# Substitutions in a minibinder against 2-iminobutanoate/2-iminopropanoate deaminase

The target is 2-iminobutanoate/2-iminopropanoate deaminase from Collimonas sp. OK242.

Target sequence: MRAGPHLSPVAKSQNLLFISGQLARNAQGQIAGDIEQQTQQVMSNLENILKSNGLKLEHVIKTTVWLRRATDFDLFNQTYAQILNHVRPARSTLVSELLFPEALIEVEAIAACP

Starting minibinder sequence: GLLEQVEEAREVLEEGGDIDEMYKYFSNEKVLFLLTEDELYAVLANANMIADEAFKTPEGMEKYREIMALTEKRIAEVEAEEAKETGVSNQ

Backbone model:
Amino acid sequence: MRAGPHLSPVAKSQNLLFISGQLARNAQGQIAGDIEQQTQQVMSNLENILKSNGLKLEHVIKTTVWLRRATDFDLFNQTYAQILNHVRPARSTLVSELLFPEALIEVEAIAACP
Amino acid sequence: GLLEQVEEAREVLEEGGDIDEMYKYFSNEKVLFLLTEDELYAVLANANMIADEAFKTPEGMEKYREIMALTEKRIAEVEAEEAKETGVSNQ
């Protein structure tokens, strides 16, 4: 039986890669920092998964973003745009409770394999 | 032997493992040395997925942090080697 939660980091179908929601967990295993720091960490974690599959952020075609607080949207969006630069996936952004009290953001993504 | 351990490590990356299974293989720098860059990033992704469970005990937390540190170190080495092979323009 597979260890950890009942999910895979990725699932593939045809040329699409479905990436499980990422939290801002750092190398110390902590979710910490303000929305800018957590956005940076979440996107780094997403990029690690993409790299493990031979992909880059430019291959992301869809993101879903859950923010704990609506007041974080502007700084989140600025940080997200800086990281993605000219890559502009379709996006849903919502306000929601998150499972871990320290988490300000969670990001799920779909990428297309060339 | 080492090659058998590397094959077993790859199975853990494919199937997922708990912190003890991850530590068994990915605390061994010789195993990490033989993994591809994509597989090294898979170590990071798999560890991240089980971090909450690992952090329920001090032992799990220490194992997680060691795996992350060793893997990040190896990734840095691999990427530096790749930059030497491909990153220098010859004009």

However plausible they seem, the structures and binding effects described here are computed, not measured.

## L to V at position 44

Changing L to V at position 44 greatly reduces predicted binding. In the starting design, which serves as the template, L44 lies in helix 4 and only grazes target N48. With the shorter valine, no reliable complex emerges. So slight a contact does not explain the loss; valine may instead disturb the helix or the binder's own packing.

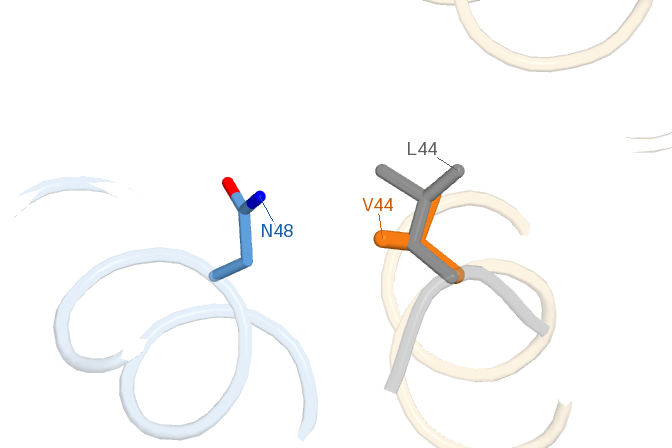
L to V at position 44 near target N48, with the old side chain gray, the new one orange and the target blue. These views use one predicted model apiece and draw its polar contacts as dashes; a bond that most other predictions lack is treated as absent in the text.

## M to S at position 68

M to S at position 68 is predicted to be severely damaging. The template's M68, in helix 5, rests against target A27, whereas the mutant has no well-defined placement. Small, polar serine probably cannot replace the nonpolar cover that methionine gives this alanine.

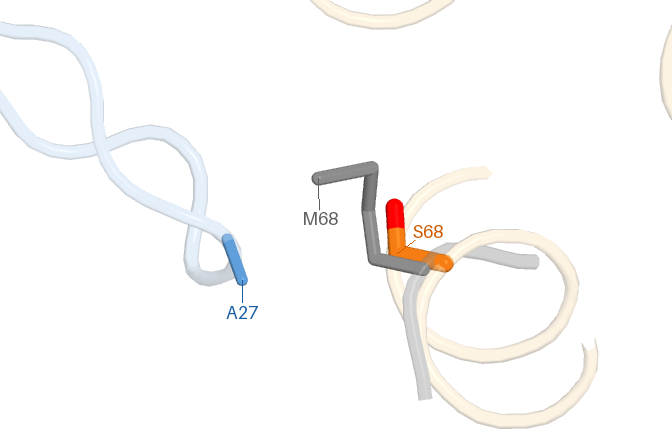
M to S at position 68, beside target A27.

## N to P at position 48

With N to P at position 48, predicted binding is sharply reduced. Binder N48, in helix 4, hydrogen bonds to the backbone of target R25, and the mutant cannot be placed with confidence. Proline lacks the side-chain amide and tends to break helices, either of which could be responsible.

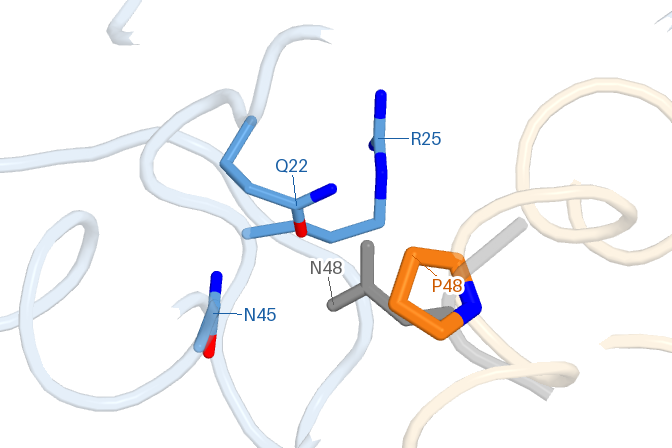
N to P at position 48, laid onto the template's pose, with target Q22, R25 and N45.

## N to P at position 48, M to F at position 49 and D to N at position 52

Together, N to P at position 48, M to F at position 49 and D to N at position 52 greatly reduce predicted binding. In the template's helix 4, N48 bonds to the target R25 backbone, M49 lies against target L7 and P9, and D52 forms a salt bridge with target R25 while touching target F100. No dependable pose remains. The proline is damaging enough alone, so little can be learned about the other two substitutions.

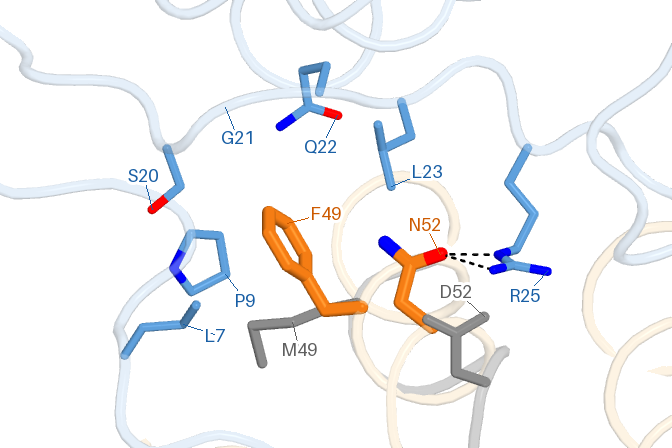
M to F at position 49 and D to N at position 52, with target residues including L7, P9, L23 and R25.

## E to F at position 21

E to F at position 21 leaves predicted binding essentially unchanged. E21, in helix 2, brushes target A3, and the phenylalanine makes similarly faint contact with target M1 and R2. The position seems too peripheral for the aromatic ring to add anything, and the template keeps E21.

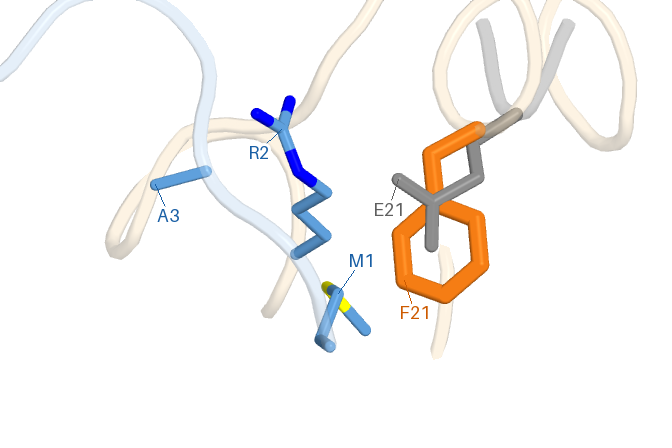
E to F at position 21, near target M1, R2 and A3.

## Y to Q at position 41

The substitution of Y to Q at position 41 is predicted to be highly damaging. From helix 4, Y41 lies across N48, K51 and S52 of a target helix and hydrogen bonds to that K51. The mutant yields no trustworthy complex. Glutamine can still form hydrogen bonds, which suggests that the broad ring is what is missed.

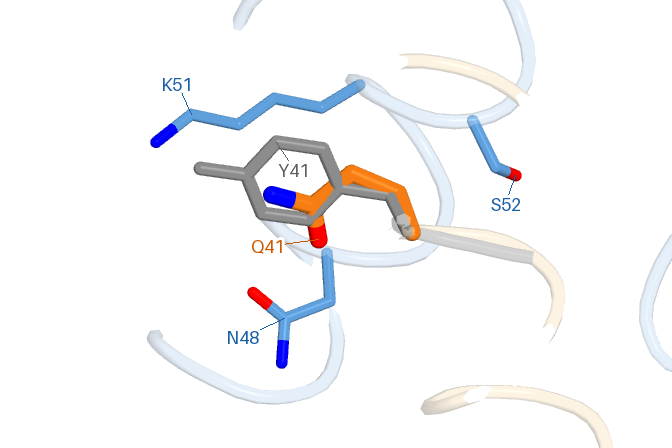
Y to Q at position 41, overlaid on the template's pose, with target N48, K51 and S52.

## N to K at position 48

Predicted binding is greatly reduced by N to K at position 48. The template's asparagine bonds to the target R25 backbone, while the lysine mutant finds no convincing pose. Lysine suits helices, so the likelier problem is fit: it is much longer and brings a positive charge near the target's arginine.

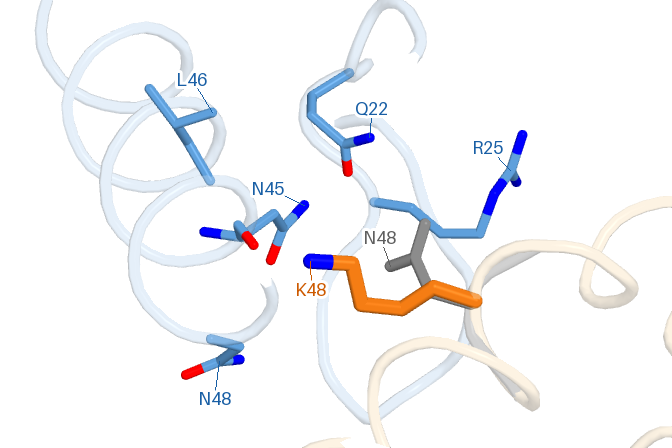
N to K at position 48, laid onto the template's pose, with target residues including Q22, R25 and N45.

## N to D at position 48

N to D at position 48 is predicted to be severely damaging. Aspartate keeps nearly the shape of asparagine, yet the binder no longer has a clear placement. Because aspartate cannot donate a hydrogen bond, a reasonable inference is that the link to the target R25 backbone needs a short, neutral amide, which proline and lysine also lack.

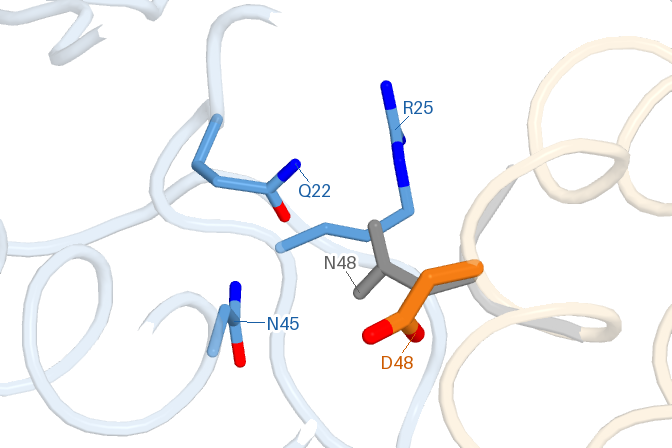
N to D at position 48, overlaid on the template's pose, with target Q22, R25 and N45.

## N to Y at position 48, R to F at position 65 and E to D at position 72

Combining N to Y at position 48, R to F at position 65 and E to D at position 72 sharply reduces predicted binding. In the template, N48 and R65 bond to the backbone of target R25 and Q28 respectively, while E72 only skims target A27. The mutant's pose is uncertain. Replacing both bonding residues is a likely cause, though the effects cannot be separated here.

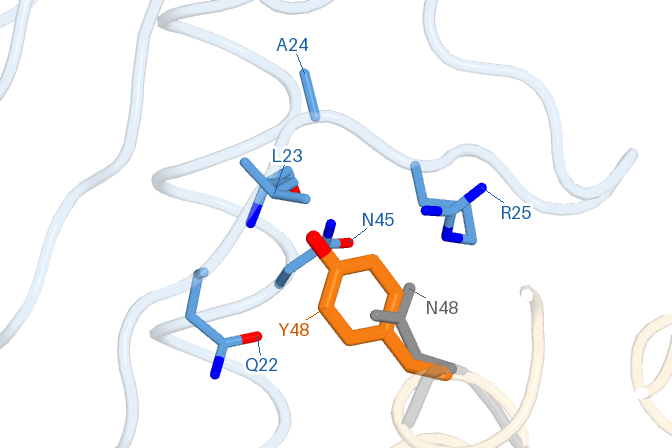
N to Y at position 48, laid onto the template's pose, with target Q22 through R25 and N45.

## A to M at position 42

A to M at position 42 reduces predicted binding. In helix 4, A42 hardly reaches target S52, and methionine makes fuller contact with it. Elsewhere, however, binder N48 loses its bond to the target R25 backbone and binder Y64 loses contact with target A27. The added bulk may shift the binder away from more valuable interactions, and A42 stays.

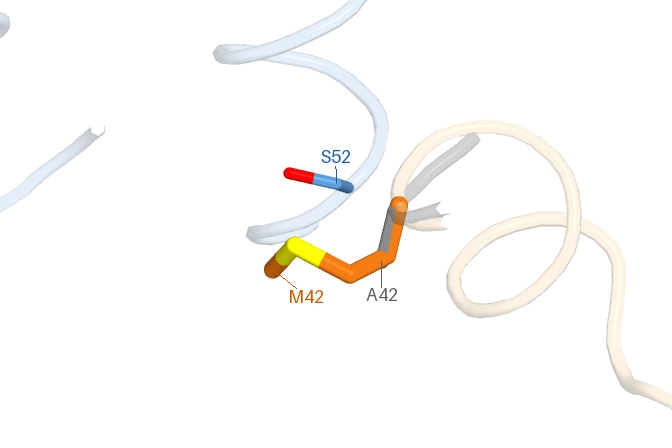
A to M at position 42, beside target S52.

## E to K at position 21, D to T at position 38 and A to L at position 51

The mutant with E to K at position 21, D to T at position 38 and A to L at position 51 has greatly reduced predicted binding. Originally, binder E21 grazes target A3, D38 meets target S52 and A51 sits against target R25; afterwards there is no reliable complex. Leucine might crowd the arginine, but none of these substitutions is tested alone.

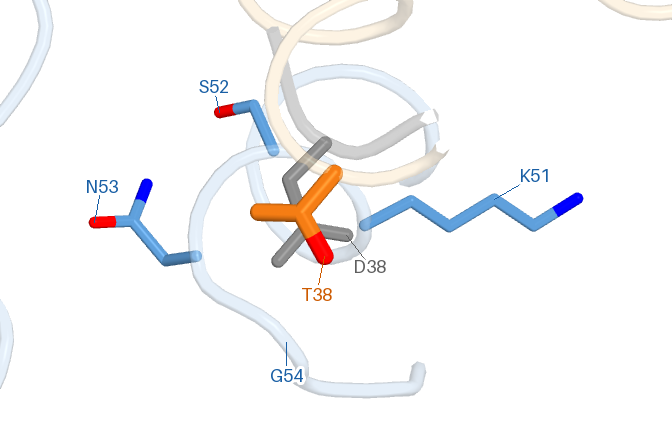
D to T at position 38, with target K51, S52, N53 and G54.

## Y to M at position 64

Changing Y to M at position 64 is predicted to be highly damaging. Y64, in helix 5, hydrogen bonds to the backbone of target N26 and covers target A27, Q28 and G29. The mutant has no settled pose. Methionine offers neither a hydroxyl nor a flat ring, and this target loop may need both.

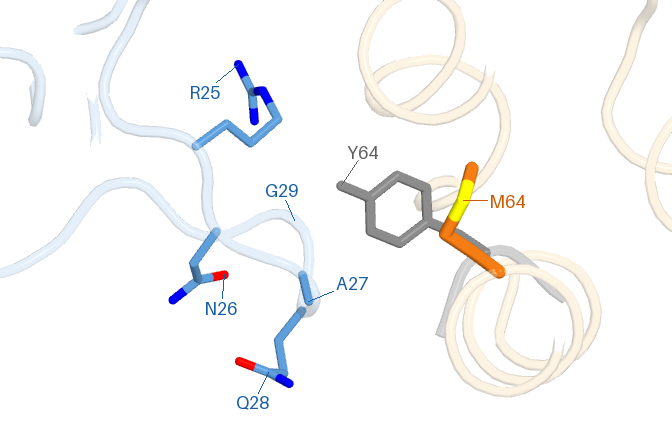
Y to M at position 64, with target R25 through G29.

## R to F at position 65

For R to F at position 65, predicted binding is strongly reduced. R65, in helix 5, lies against target Q28 and hydrogen bonds to its backbone. With phenylalanine the binder cannot be positioned reliably, plausibly because the ring has no donor to offer that backbone.

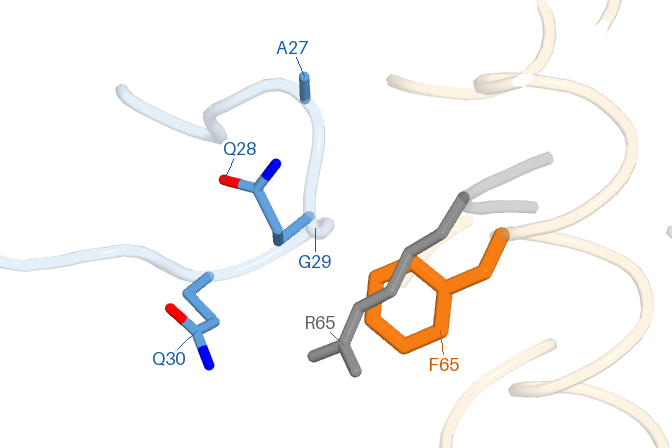
R to F at position 65, with target A27, Q28, G29 and Q30.

## G to D at position 16, Y to N at position 64 and R to L at position 65

G to D at position 16, Y to N at position 64 and R to L at position 65 are jointly predicted to be severely damaging. G16, in a binder loop, only brushes target R2 and A3, whereas Y64 and R65 bond to the backbone of target N26 and Q28. No credible pose results. The helix 5 changes are the likelier cause, since both positions are sensitive individually.

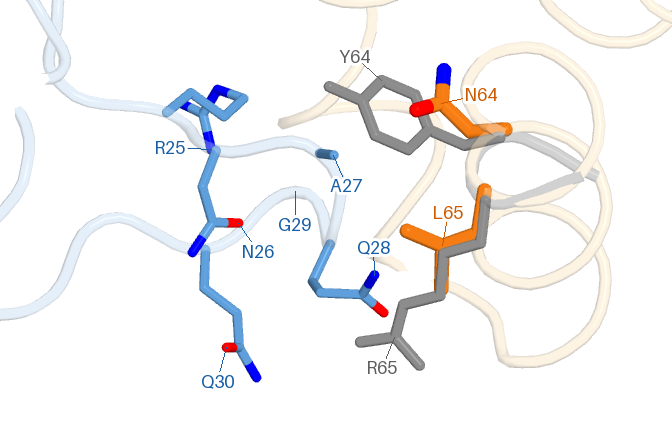
Y to N at position 64 and R to L at position 65, laid onto the template's pose, with target R25 through Q30.

## R to Y at position 65

R to Y at position 65 greatly reduces predicted binding. The arginine's contact and backbone bond with target Q28 give way to an ill-defined complex. Tyrosine can donate a hydrogen bond but fares like phenylalanine, so arginine's reach, flexibility or charge probably matters as well.

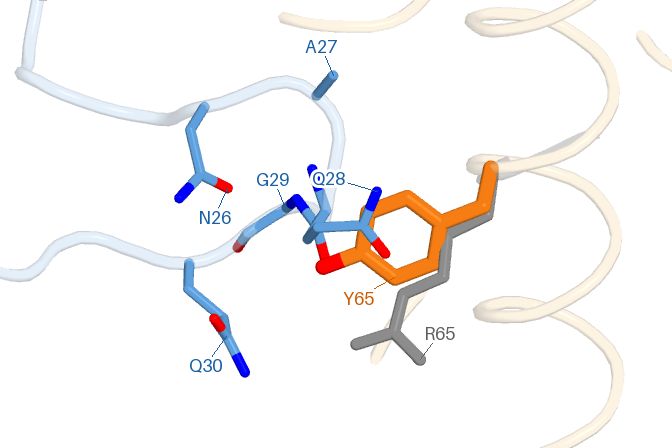
R to Y at position 65, overlaid on the template's pose, with target N26 through Q30.

## D to M at position 38

With D to M at position 38, predicted binding is improved. D38, in helix 4, contacts only target S52, while methionine extends over target S52, N53 and G54, where the target helix ends in a loop. A longer, uncharged side chain probably covers this surface without the cost of partly burying a carboxylate. This mutant becomes the template.

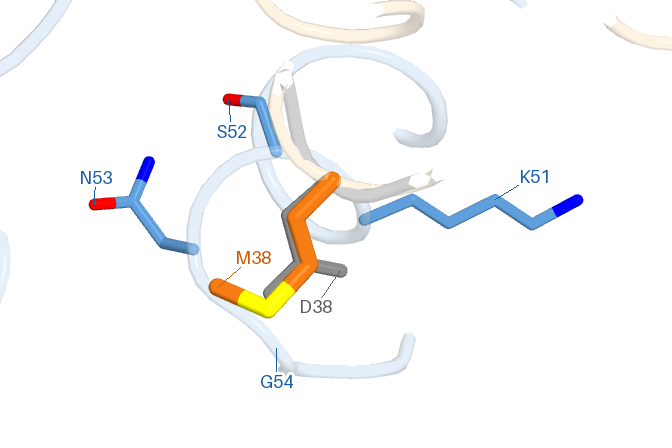
D to M at position 38, with target K51, S52, N53 and G54.

## M to Q at position 38, Y to S at position 41 and E to F at position 53

Against the new template, M to Q at position 38, Y to S at position 41 and E to F at position 53 sharply reduce predicted binding. Binder M38 covers target S52 through G54, Y41 covers target N48, K51 and S52, and E53 scarcely reaches target G4. The mutant lacks a dependable pose. Losing the tyrosine ring may be sufficient, given the earlier result with glutamine at 41, but the other substitutions could contribute.

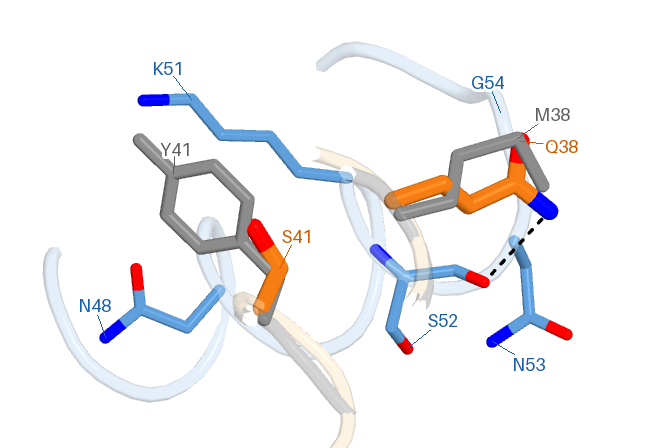
M to Q at position 38 and Y to S at position 41, with target N48 and K51 through G54.

## G to Y at position 17, M to F at position 49 and A to E at position 54

Together, G to Y at position 17, M to F at position 49 and A to E at position 54 are predicted to be highly advantageous. Neither G17, in a binder loop, nor A54, in helix 4, has a consistent target contact in the template. Now Y17 meets target P9, and E54 lies against target G4 and P5. F49 keeps methionine's contacts with target L7 and P9 and adds target P5 and S8.

Nearby, binder E53 gains contact with target P5, binder D52 trades target F100 for L23, and binder F55 loses target G29. Aromatic rings often stack well on prolines, so fuller coverage of the target's N-terminal stretch plausibly explains the gain, although no single substitution can be credited. All three pass into the template.

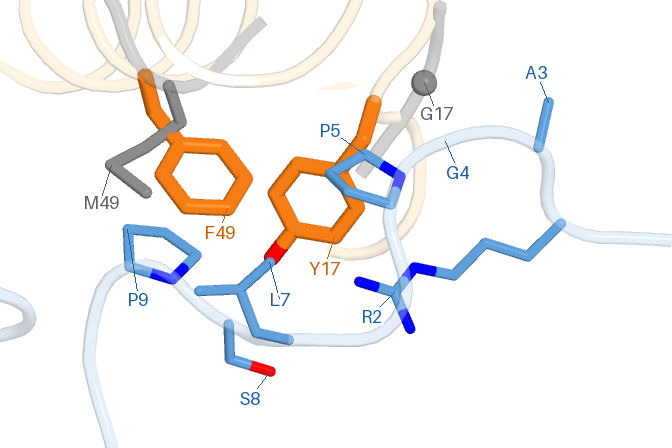
M to F at position 49 and G to Y at position 17, with target residues including P5, L7, S8 and P9.

## E to Y at position 15, N to E at position 48 and E to Y at position 54

E to Y at position 15, N to E at position 48 and E to Y at position 54 leave predicted binding greatly reduced. Binder E48 touches target R25 but lacks the asparagine's backbone bond. Neither tyrosine holds a target contact, whereas E15, in helix 1, grazes target R2 and E54 covers target G4 and P5. Binder Y17 also loses target P9, and D52 loses target L23. The result fits a need for asparagine at 48, though the causes are mixed, and the template is retained.

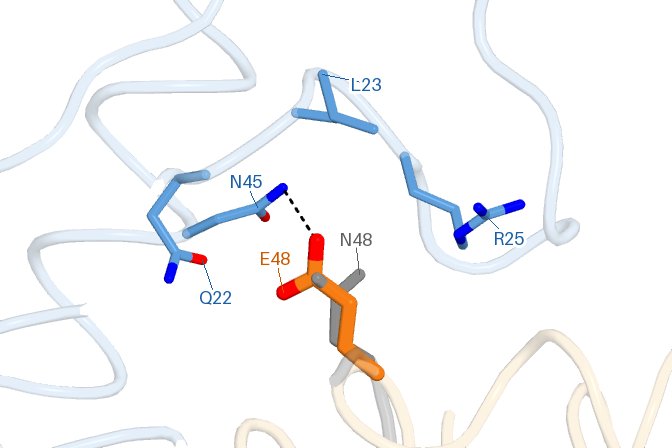
N to E at position 48, with target Q22, L23, R25 and N45.

## The final design

The best design carries G to Y at position 17, D to M at position 38, M to F at position 49 and A to E at position 54. Its predicted binding is greatly improved over the start, and its interface is modelled with confidence.

Final sequence: GLLEQVEEAREVLEEGYDIDEMYKYFSNEKVLFLLTEMELYAVLANANFIADEEFKTPEGMEKYREIMALTEKRIAEVEAEEAKETGVSNQ

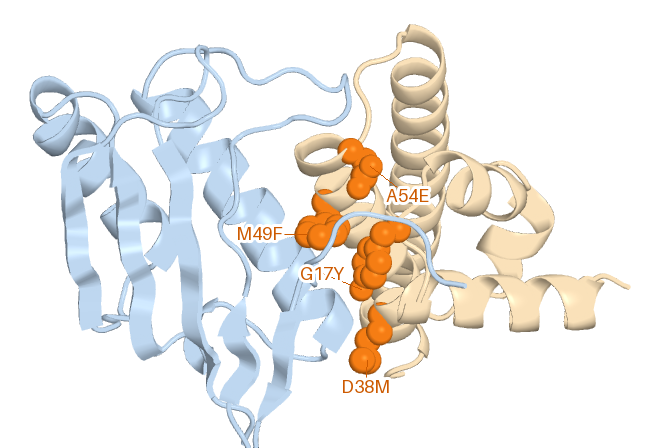
The whole final complex, with the target pale blue, the binder pale orange and the side chains that differ from the start as orange spheres.

## What this target wants from a binder

The predictions favor hydrogen bonds to the backbone of the target loop from R25 to G29. On the binder, that means a short amide at 48, tyrosine at 64 and arginine at 65, with methionine at 68 covering target A27. Binder D52 adds a salt bridge to target R25, though its contribution is never isolated.

On the target helix, they favor an aromatic ring at binder position 41 and a long, nonpolar side chain at 38, with alanine kept at 42 and leucine at 44. Along target G4 to P9, they favor binder Y17, F49 and E54 as a set.

The predictions argue against proline or a charge at binder position 48, aromatic rings at 65, loss of the rings at 41 and 64, and a small polar residue at 68. Added bulk is favored where it extends coverage and leaves the backbone hydrogen bonds intact, and disfavored where, as at 42, one of those bonds is lost.